The starting design is an antibody Fv that sits across two helices of 50S ribosomal protein L29, from the Microgenomates group, and the loop joining them.

Target sequence: MATSKTKSNTSANITELNKELTKINQELQATRLDIKAGVQSNTNAHKPLKRKKAQLIYQIHQLTKQTKK

Starting design: VH: QVQLVQSGAEVKKPGSSVKVSCKASGGFYSLRFISWVRQAPGQGLEWMGWIRAFLNQANYAQKFQGRVIITADESSNTAYMELNSLKSEDTAVYYCAKYAVREEKDKDKEYYSLTQIWGQGTMVTVSS VL: DIVLTQTPLSLPVSLGDQASISCRSSQSPVDSDGNSFLHWYLQKPGQSPKLLIYKESNRASGVPDRFSGSGSGTDFTLKISRVEAEDLGVYFCSQTYKGNPWTFGAGTKLELK

Structure prediction before any mutation:
């Protein structure tokens, strides 16, 4: 019972993190396009998003390990 | 067809606060950069600030020091602008706006098209 | 802050006229790579502003080719080759150089004589 509830909560958390990962990838693509088009004057505007993406991937990996034993 | 839909008009007393919402709908776009701009009756446009919604990073015009808070909720695709300590000169239409850039491919040319999307505006009236 | 000074503030026209609107910038809104961050908007009565020209001379999506923008140094011009009734309203220049602050000119009202 407790193990089942914990696994269910962890799976819901992974689902939410994957939704966020999808949004980060969309945001990265859009930001790189803005820079390439010369609309974004900060040519490094994409770099904080890359860092946040890396952090998010790490979180998903850690939670995936927790659901495994 | 992405739209920015703002909350309804408000009447406020001096010294109070207003929080205007701006919801992105009708497309697959994230909030990305949302700018807030206001226009007093019969006056020009005045930029208030912007937010990088996903990073929760806001930047404000100096004029609004300490009075404006711009936030975003990615789960609802909604940005917010809160203006505190309202004065009669804050009576204005408040707009949110964002860019959309698309790469276009013709055989002989690569070029970009830019669309800018504005919300419909929110009238805020500050009076005694 | 980059101050944008528009002239004229009011421009009466007849339909079919050519119109020319000037915007002068207190500092260049062009970066070292030659990218201009000077833009033009039209606001019709009761409507939100609409982007016409971005980066000095590029027409936004759906903007007719009778609109053109140009610039040299700190001087920028919006031209309308043949004014139509739908072109009436207030025209603003704006700049987004360095992304902060986003500033606007005072506007030019294009109106019928």
């Amino acid at each position: 019972m407790a193990t089942s509830k914990t696994k269910s909560n962890t799976s819901a958390n992974i689902t939410e993190l994957n939704k966020e990962l999808t949004k980060i990838n969309q945001e990265l693509q859009a930001t790189r396009l803005d820079i390439k088009a010369g609309v974004q004057s900060n040519t490094n505007a994409h770099k904080p998003l890359k860092r946040k993406k890396a952090q998010l991937i790490y979180q998903i990996h850690q939670l995936t390990k927790q659901t495994k034993k | 067809q992405v739209q920015l839909v703002q909350s309804g008009a408000e009447v406020k007393k001096p010294g109070s606060s207003v929080k205007v919402s701006c919801k992105a709908s009708g497309g697959f776009y994230s909030l990305r950069f949302i700018s807030w701009v206001r226009q007093a009756p019969g006056q020009g446009l005045e930029w208030m600030g912007w937010i990088r919604a996903f990073l929760n990073q806001a930047n404000y015009a100096q004029k609004f020091q300490g009075r404006v808070i711009i936030t975003a909720d990615e789960s609802s695709n909604t940005a917010y602008m809160e203006l505190n300590s309202l004065k009669s000169e804050d009576t204005a239409v408040y707009y949110c706006a964002k860019y959309a850039v698309r790469e276009e491919k013709d055989k002989d040319k690569e070029y970009y098209s830019l669309t800018q999307i504005w919300g419909q505006g929110t009238m805020v009236t500050v009076s005694s | 802050d980059i101050v944008l000074t528009q002239t004229p503030l009011s421009l009466p026209v007849s339909l079919g006229d050519q119109a020319s609107i000037s915007c002068r910038s207190s500092q260049s809104p062009v970066d070292s790579d030659g990218n201009s961050f000077l833009h033009w908007y039209l606001q019709k009565p009761g409507q939100s502003p609409k982007l016409l020209i971005y980066k000095e001379s590029n027409r936004a999506s759906g903007v007719p080719d009778r609109f053109s923008g140009s610039g040299s140094g700190t001087d920028f011009t919006l031209k309308i080759s043949r004014v139509e009734a739908e072109d009436l309203g207030v025209y603003f220049c704006s700049q987004t150089y360095k992304g902060n602050p986003w500033t606007f000119g005072a506007g030019t009202k294009l109106e019928l004589k």

Numbering runs sequentially along each chain. The heavy chain covers the helices, with CDR-H2 near target I24 and L49 and CDR-H3 near target L33, while the light chain meets the loop around target V39. All structures and binding changes here come from a model's predictions, not from experiments. Each step mutates the reference, the best design so far, and is carried forward only if it ranks higher.

Step 1 is light-chain F37L, replacing a CDR-L1 ring that rests on target V39, Q40 and S41. The ranking is essentially unchanged, so the reference stays. The model cannot place this variant reliably, leaving leucine's contacts unknown.

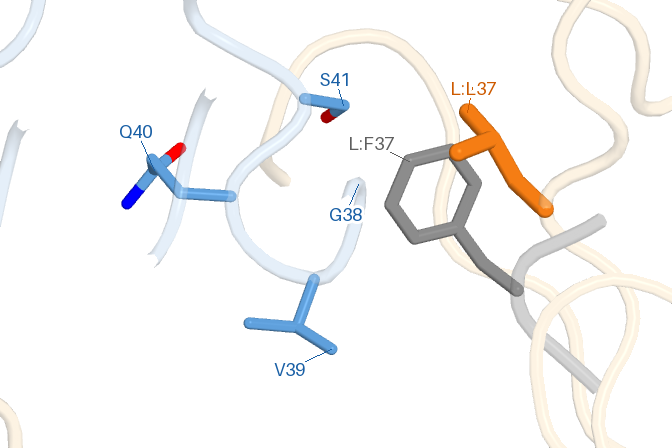
Light-chain F37L, old side chain gray and new orange, with target G38 to S41 in blue. These views use one predicted model apiece and draw its polar contacts as dashes; a bond that most other predictions lack is treated as absent in the text.

Step 2 is heavy-chain F54V in CDR-H2, where phenylalanine touches target E20, K23, I24, L49 and K52. The design ranks higher and becomes the reference. Valine sits against target K23, I24 and E27, and heavy-chain L55 gains target K52, though heavy-chain S30 loses its hydrogen bond to target E27. A compact hydrophobic side chain may let the loop settle better against the helices.

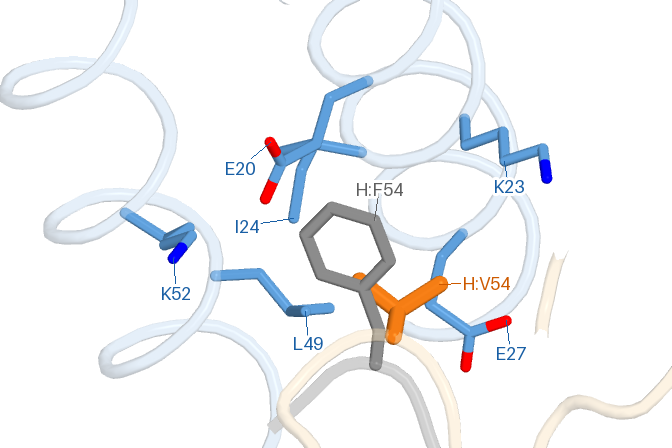
Heavy-chain F54V with target K23, I24, E27 and L49.

Step 3 combines heavy-chain R52M and V54F with light-chain K98Y. The arginine hydrogen-bonds to target T31 and the A45 backbone, the valine meets target K23, I24 and E27, and the lysine grazes target S41. By the model, binding is far less likely. No dependable pose emerges, but methionine cannot replace arginine's hydrogen bonds, and restoring phenylalanine reverses the previous gain.

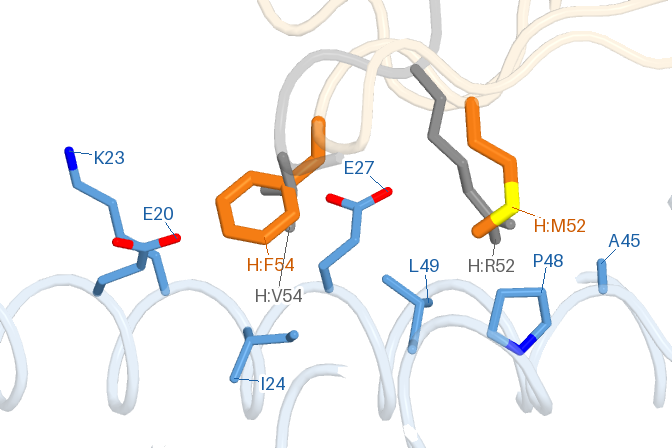
Heavy-chain V54F and R52M with target I24, E27, A45 and L49.

Step 4 makes heavy-chain Y99L and Y112I and light-chain F37H. The first tyrosine hydrogen-bonds to target D34, the second lies on target L33, K36 and A37, and the phenylalanine covers the target loop. The modelled interaction gets weaker. Isoleucine keeps its predecessor's partners, but leucine loses target D34 and histidine loses target Q40. Either loss could contribute.

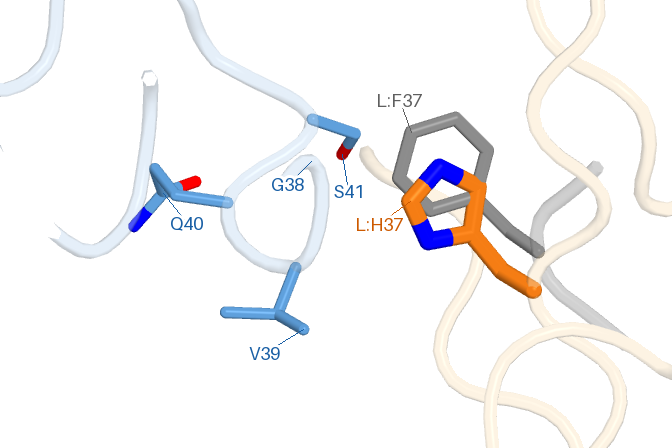
Light-chain F37H with target G38 to S41.

Step 5 tries heavy-chain R102K and Y112I with light-chain F37L. The arginine only brushes target L33, while the two rings cover the target's L33 patch and loop, respectively. This variant ranks far lower. Its pose is too uncertain to read, though removing both rings plausibly leaves too little packing surface.

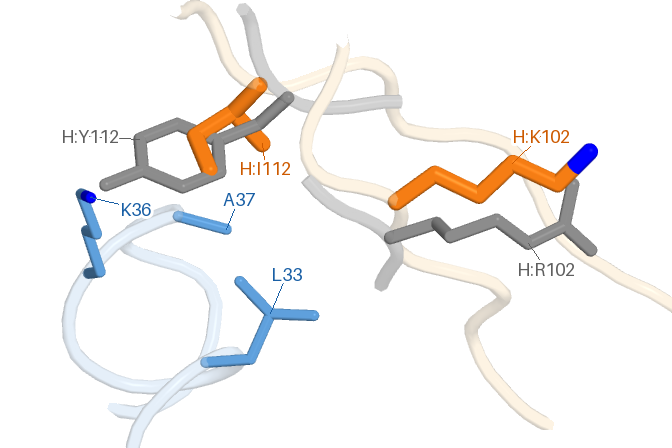
Heavy-chain Y112I and R102K with target L33, K36 and A37.

Step 6 introduces heavy-chain S30R and Y112F and light-chain D33N. Only the tyrosine has steady partners, target L33, K36 and A37. The modelled interaction gets stronger, and all three mutations are kept. Arginine adds a hydrogen bond to target Q26, phenylalanine retains the ring's contacts, and asparagine makes no lasting contact. Arginine's longer reach may help, although its effect is not isolated.

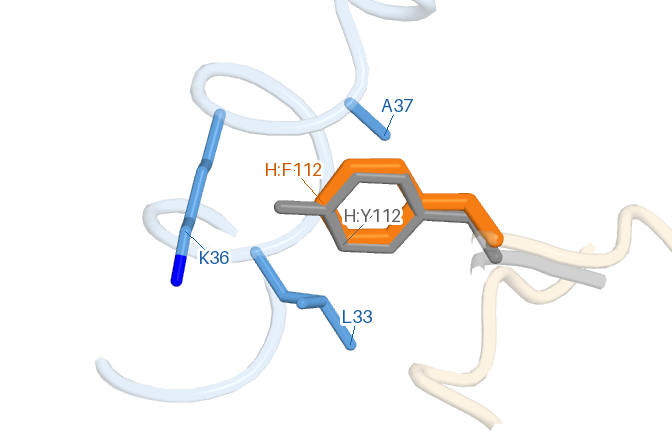
Heavy-chain Y112F with target L33, K36 and A37.

Step 7 makes heavy-chain E103D and F112I and light-chain Y54S. The glutamate forms a salt bridge with target K36, the phenylalanine covers target L33, K36 and A37, and the framework tyrosine has no regular target partner. The design ranks much lower. Aspartate loses the bridge and isoleucine reaches only target A37, suggesting that both are too short here.

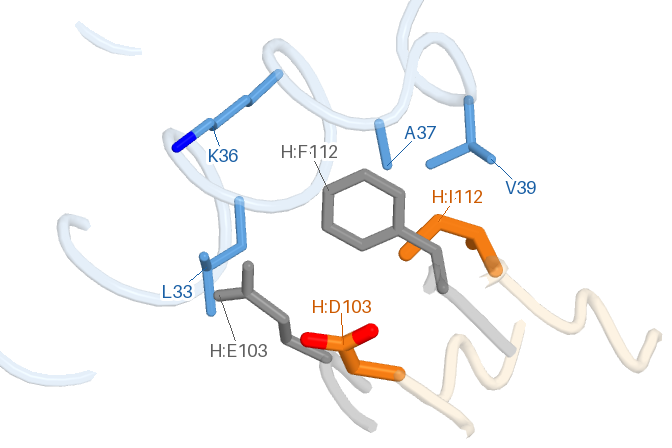
Heavy-chain F112I and E103D with target L33, K36, A37 and V39.

Step 8 brings heavy-chain F33V and Q116E and light-chain T96L. The phenylalanine skims target E27 and Q40, the glutamine has no steady contact, and the threonine makes a backbone hydrogen bond to target S41. The model finds this design more likely to bind, making it the reference. Valine just reaches target E27, leucine grazes target S41, and glutamate finds no partner. These contacts do not explain the gain.

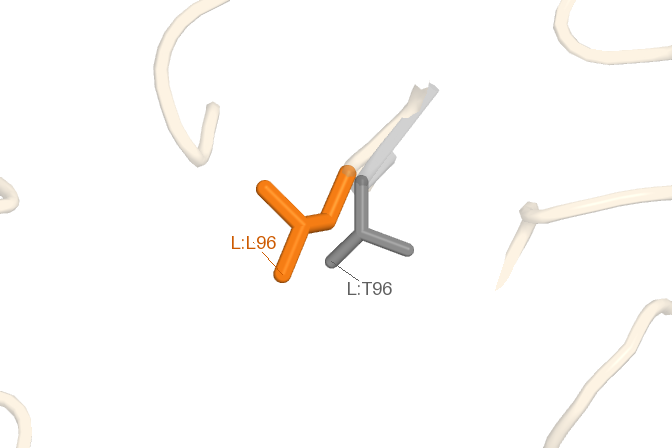
Light-chain T96L, with no target residue near enough to draw.

Step 9 is heavy-chain R32G, V54Y and F112Y. The arginine forms salt bridges with target E27 and D34, the valine sits by target I24, and the phenylalanine covers the target L33 patch. The modelled interaction gets much weaker. Heavy-chain Y54 adds a hydrogen bond to target E20 and heavy-chain Y112 holds the patch, but glycine forfeits both bridges. Heavy-chain R52 and Y99 also lose bonds to those acids, so disruption of this charged network is a likely cause.

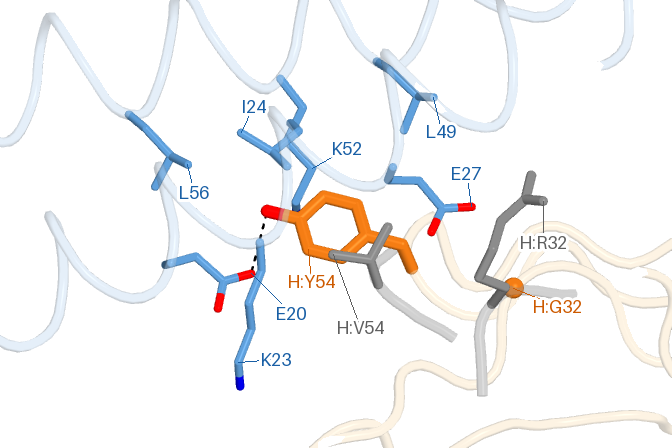
Heavy-chain V54Y and R32G with target E20, I24, E27 and L49.

Step 10 tries heavy-chain V33K, E103L and F112I. The valine lightly meets target E27, the glutamate pairs with target K36, and the ring spans target L33, K36 and A37. Binding becomes less likely, by the model. Lysine finds no steady partner, leucine cannot form the salt bridge, and isoleucine holds only target A37. As in step 7, CDR-H3 seems to loosen its hold.

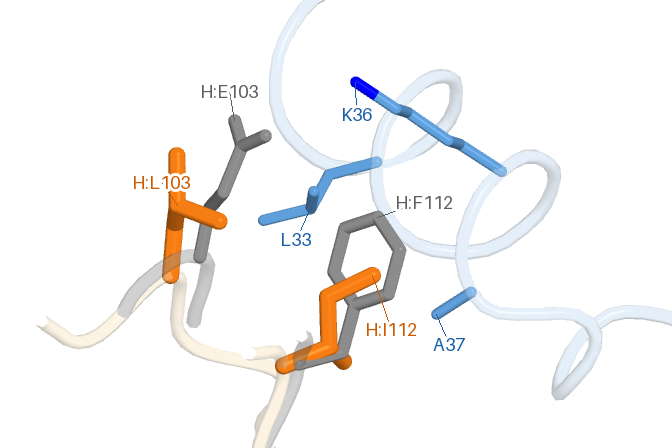
Heavy-chain F112I and E103L with target L33, K36 and A37.

Step 11 combines heavy-chain R52Y and K105Y with light-chain F37L. The arginine bonds to target E27 and the A45 backbone, the lysine has no stable contact, and the phenylalanine lies along target G38 to S41. The result ranks far lower. There is no trustworthy pose, so losing arginine's charge and reach is only a possible explanation.

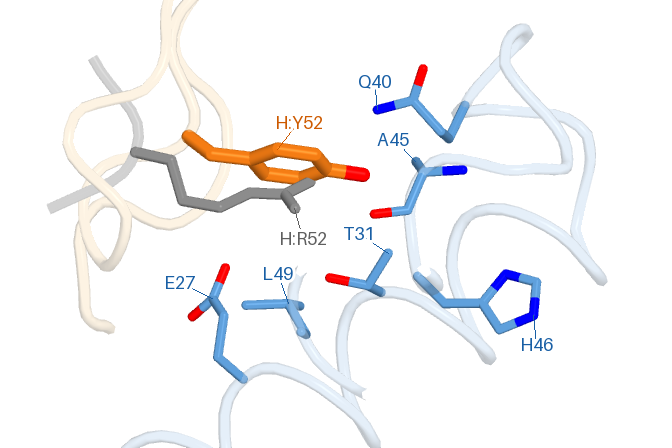
Heavy-chain R52Y with target E27, T31, A45 and L49.

Step 12 makes heavy-chain R32W with light-chain F37W and Y97L. The arginine bridges target E27 and D34, the phenylalanine lines the target loop, and the tyrosine leans on target S41. The model rates binding far less likely and settles on no clear pose. Tryptophan cannot form the salt bridges, and two bulky rings may crowd the interface.

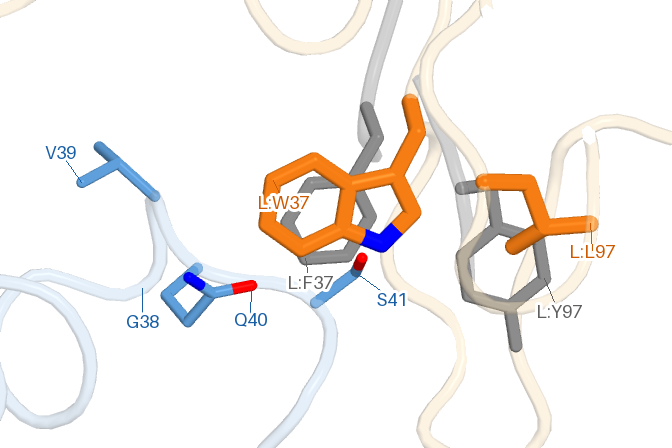
Light-chain F37W and Y97L with target G38 to S41.

Step 13 is heavy-chain V54N alone, at the contact with target K23, I24 and E27. The modelled interaction weakens sharply. Asparagine only skims target K23 and E27, and heavy-chain R52 loses its bond to the target A45 backbone. Since asparagine is close to valine in size, the site probably needs nonpolar character as well as compactness.

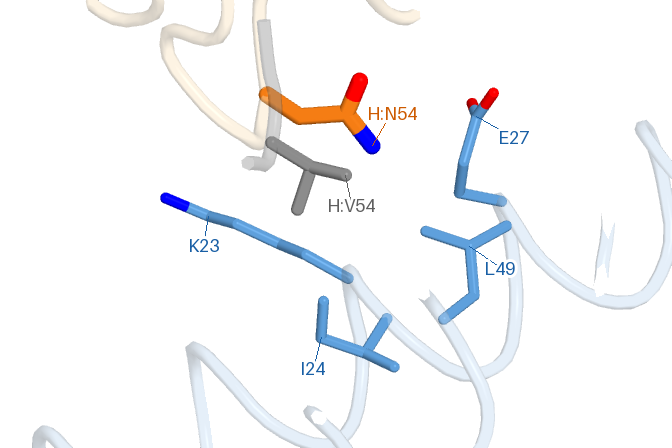
Heavy-chain V54N with target K23, I24, E27 and L49.

Step 14 introduces heavy-chain A100L with light-chain G99D and P101I, all at CDR3 positions without steady target contacts. The design ranks higher and takes over as the reference. Aspartate hydrogen-bonds to target N42, while the other two still lack partners. Nearby, light-chain N100 gains hydrogen bonds to target Q40 and S41, and light-chain N35 meets target G38. Fuller engagement of this polar loop may explain the combined gain.

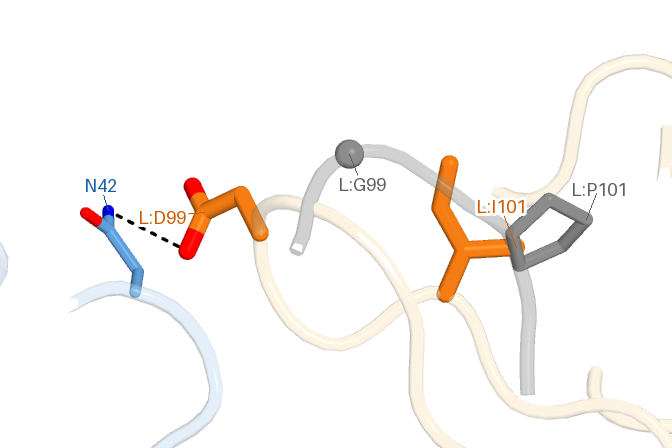
Light-chain G99D and P101I with target N42, the old binder overlaid on the new pose.

Step 15 is heavy-chain R52Y, V54L and F112I. The arginine touches target E27, A45 and L49, the valine target K23, I24 and E27, and the phenylalanine target L33, K36 and A37. This design ranks far below the reference. Leucine keeps valine's partners, but tyrosine loses the hydrogen bond to target A45, isoleucine retains only target A37, and heavy-chain Y99 lets go of target D34. Losses on both helices probably add up.

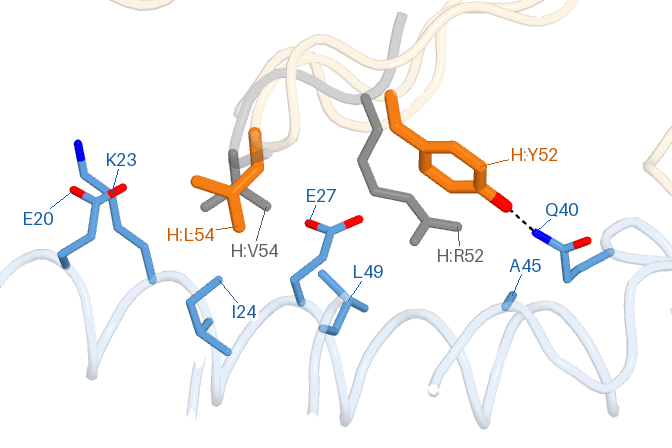
Heavy-chain V54L and R52Y with target I24, E27, A45 and L49.

Step 16 pairs heavy-chain R52K and E110M with light-chain D99E. The arginine hydrogen-bonds to the target A45 backbone, the glutamate has no consistent partner, and the aspartate bonds to target N42. The modelled interaction gets weaker. Light-chain E99 keeps target N42 and adds bonds to target Q40 and S41, but lysine scarcely reaches target A45. Positive charge alone may not replace arginine's broad hydrogen-bonding group.

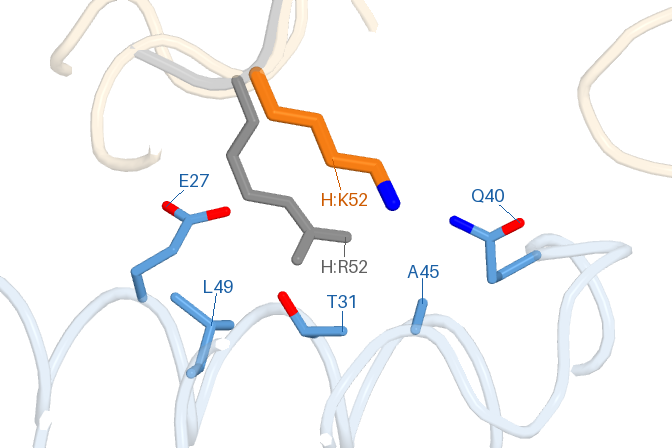
Heavy-chain R52K with target E27, T31, A45 and L49.

The best design is the reference from step 14, which ranks far above the start and has a confidently predicted interface. It carries heavy-chain S30R, F33V, F54V, A100L, Y112F and Q116E, and light-chain D33N, T96L, G99D and P101I.

Final design: VH: QVQLVQSGAEVKKPGSSVKVSCKASGGFYRLRVISWVRQAPGQGLEWMGWIRAVLNQANYAQKFQGRVIITADESSNTAYMELNSLKSEDTAVYYCAKYLVREEKDKDKEYFSLTEIWGQGTMVTVSS VL: DIVLTQTPLSLPVSLGDQASISCRSSQSPVDSNGNSFLHWYLQKPGQSPKLLIYKESNRASGVPDRFSGSGSGTDFTLKISRVEAEDLGVYFCSQLYKDNIWTFGAGTKLELK

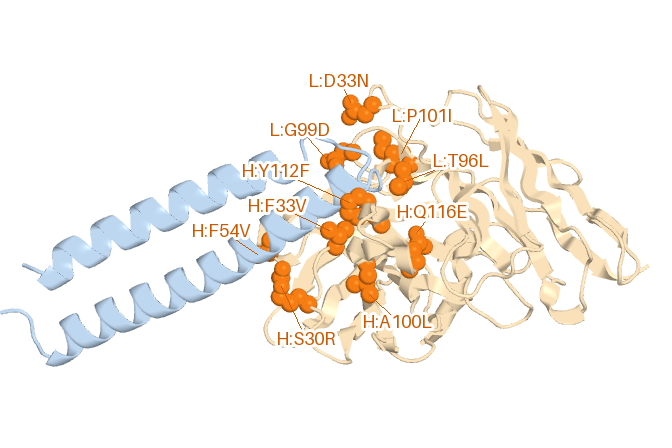
The final complex, target pale blue and binder pale orange, with side chains that differ from the start as orange spheres.

Against this target, the predictions favor arginines at heavy-chain 30, 32 and 52 and tyrosine at heavy-chain 99, which together engage target Q26, E27, D34 and the A45 backbone. They favor a compact hydrophobic residue at heavy-chain 54, the preference best supported by single mutations, with heavy-chain L55 against target P48 and L49. Aromatic rings suit heavy-chain 112, over target L33, K36 and A37, and phenylalanine fits light-chain 37 along the loop, although leucine alone there ranks about the same. Hydrogen-bonding side chains at light-chain 99 and 100 suit target Q40 to N42.

The predictions argue against an aromatic or polar residue at heavy-chain 54. Less directly, because the mutations come in combinations, they also argue against replacing heavy-chain R32, R52 or E103, or trading the ring at heavy-chain 112 for isoleucine.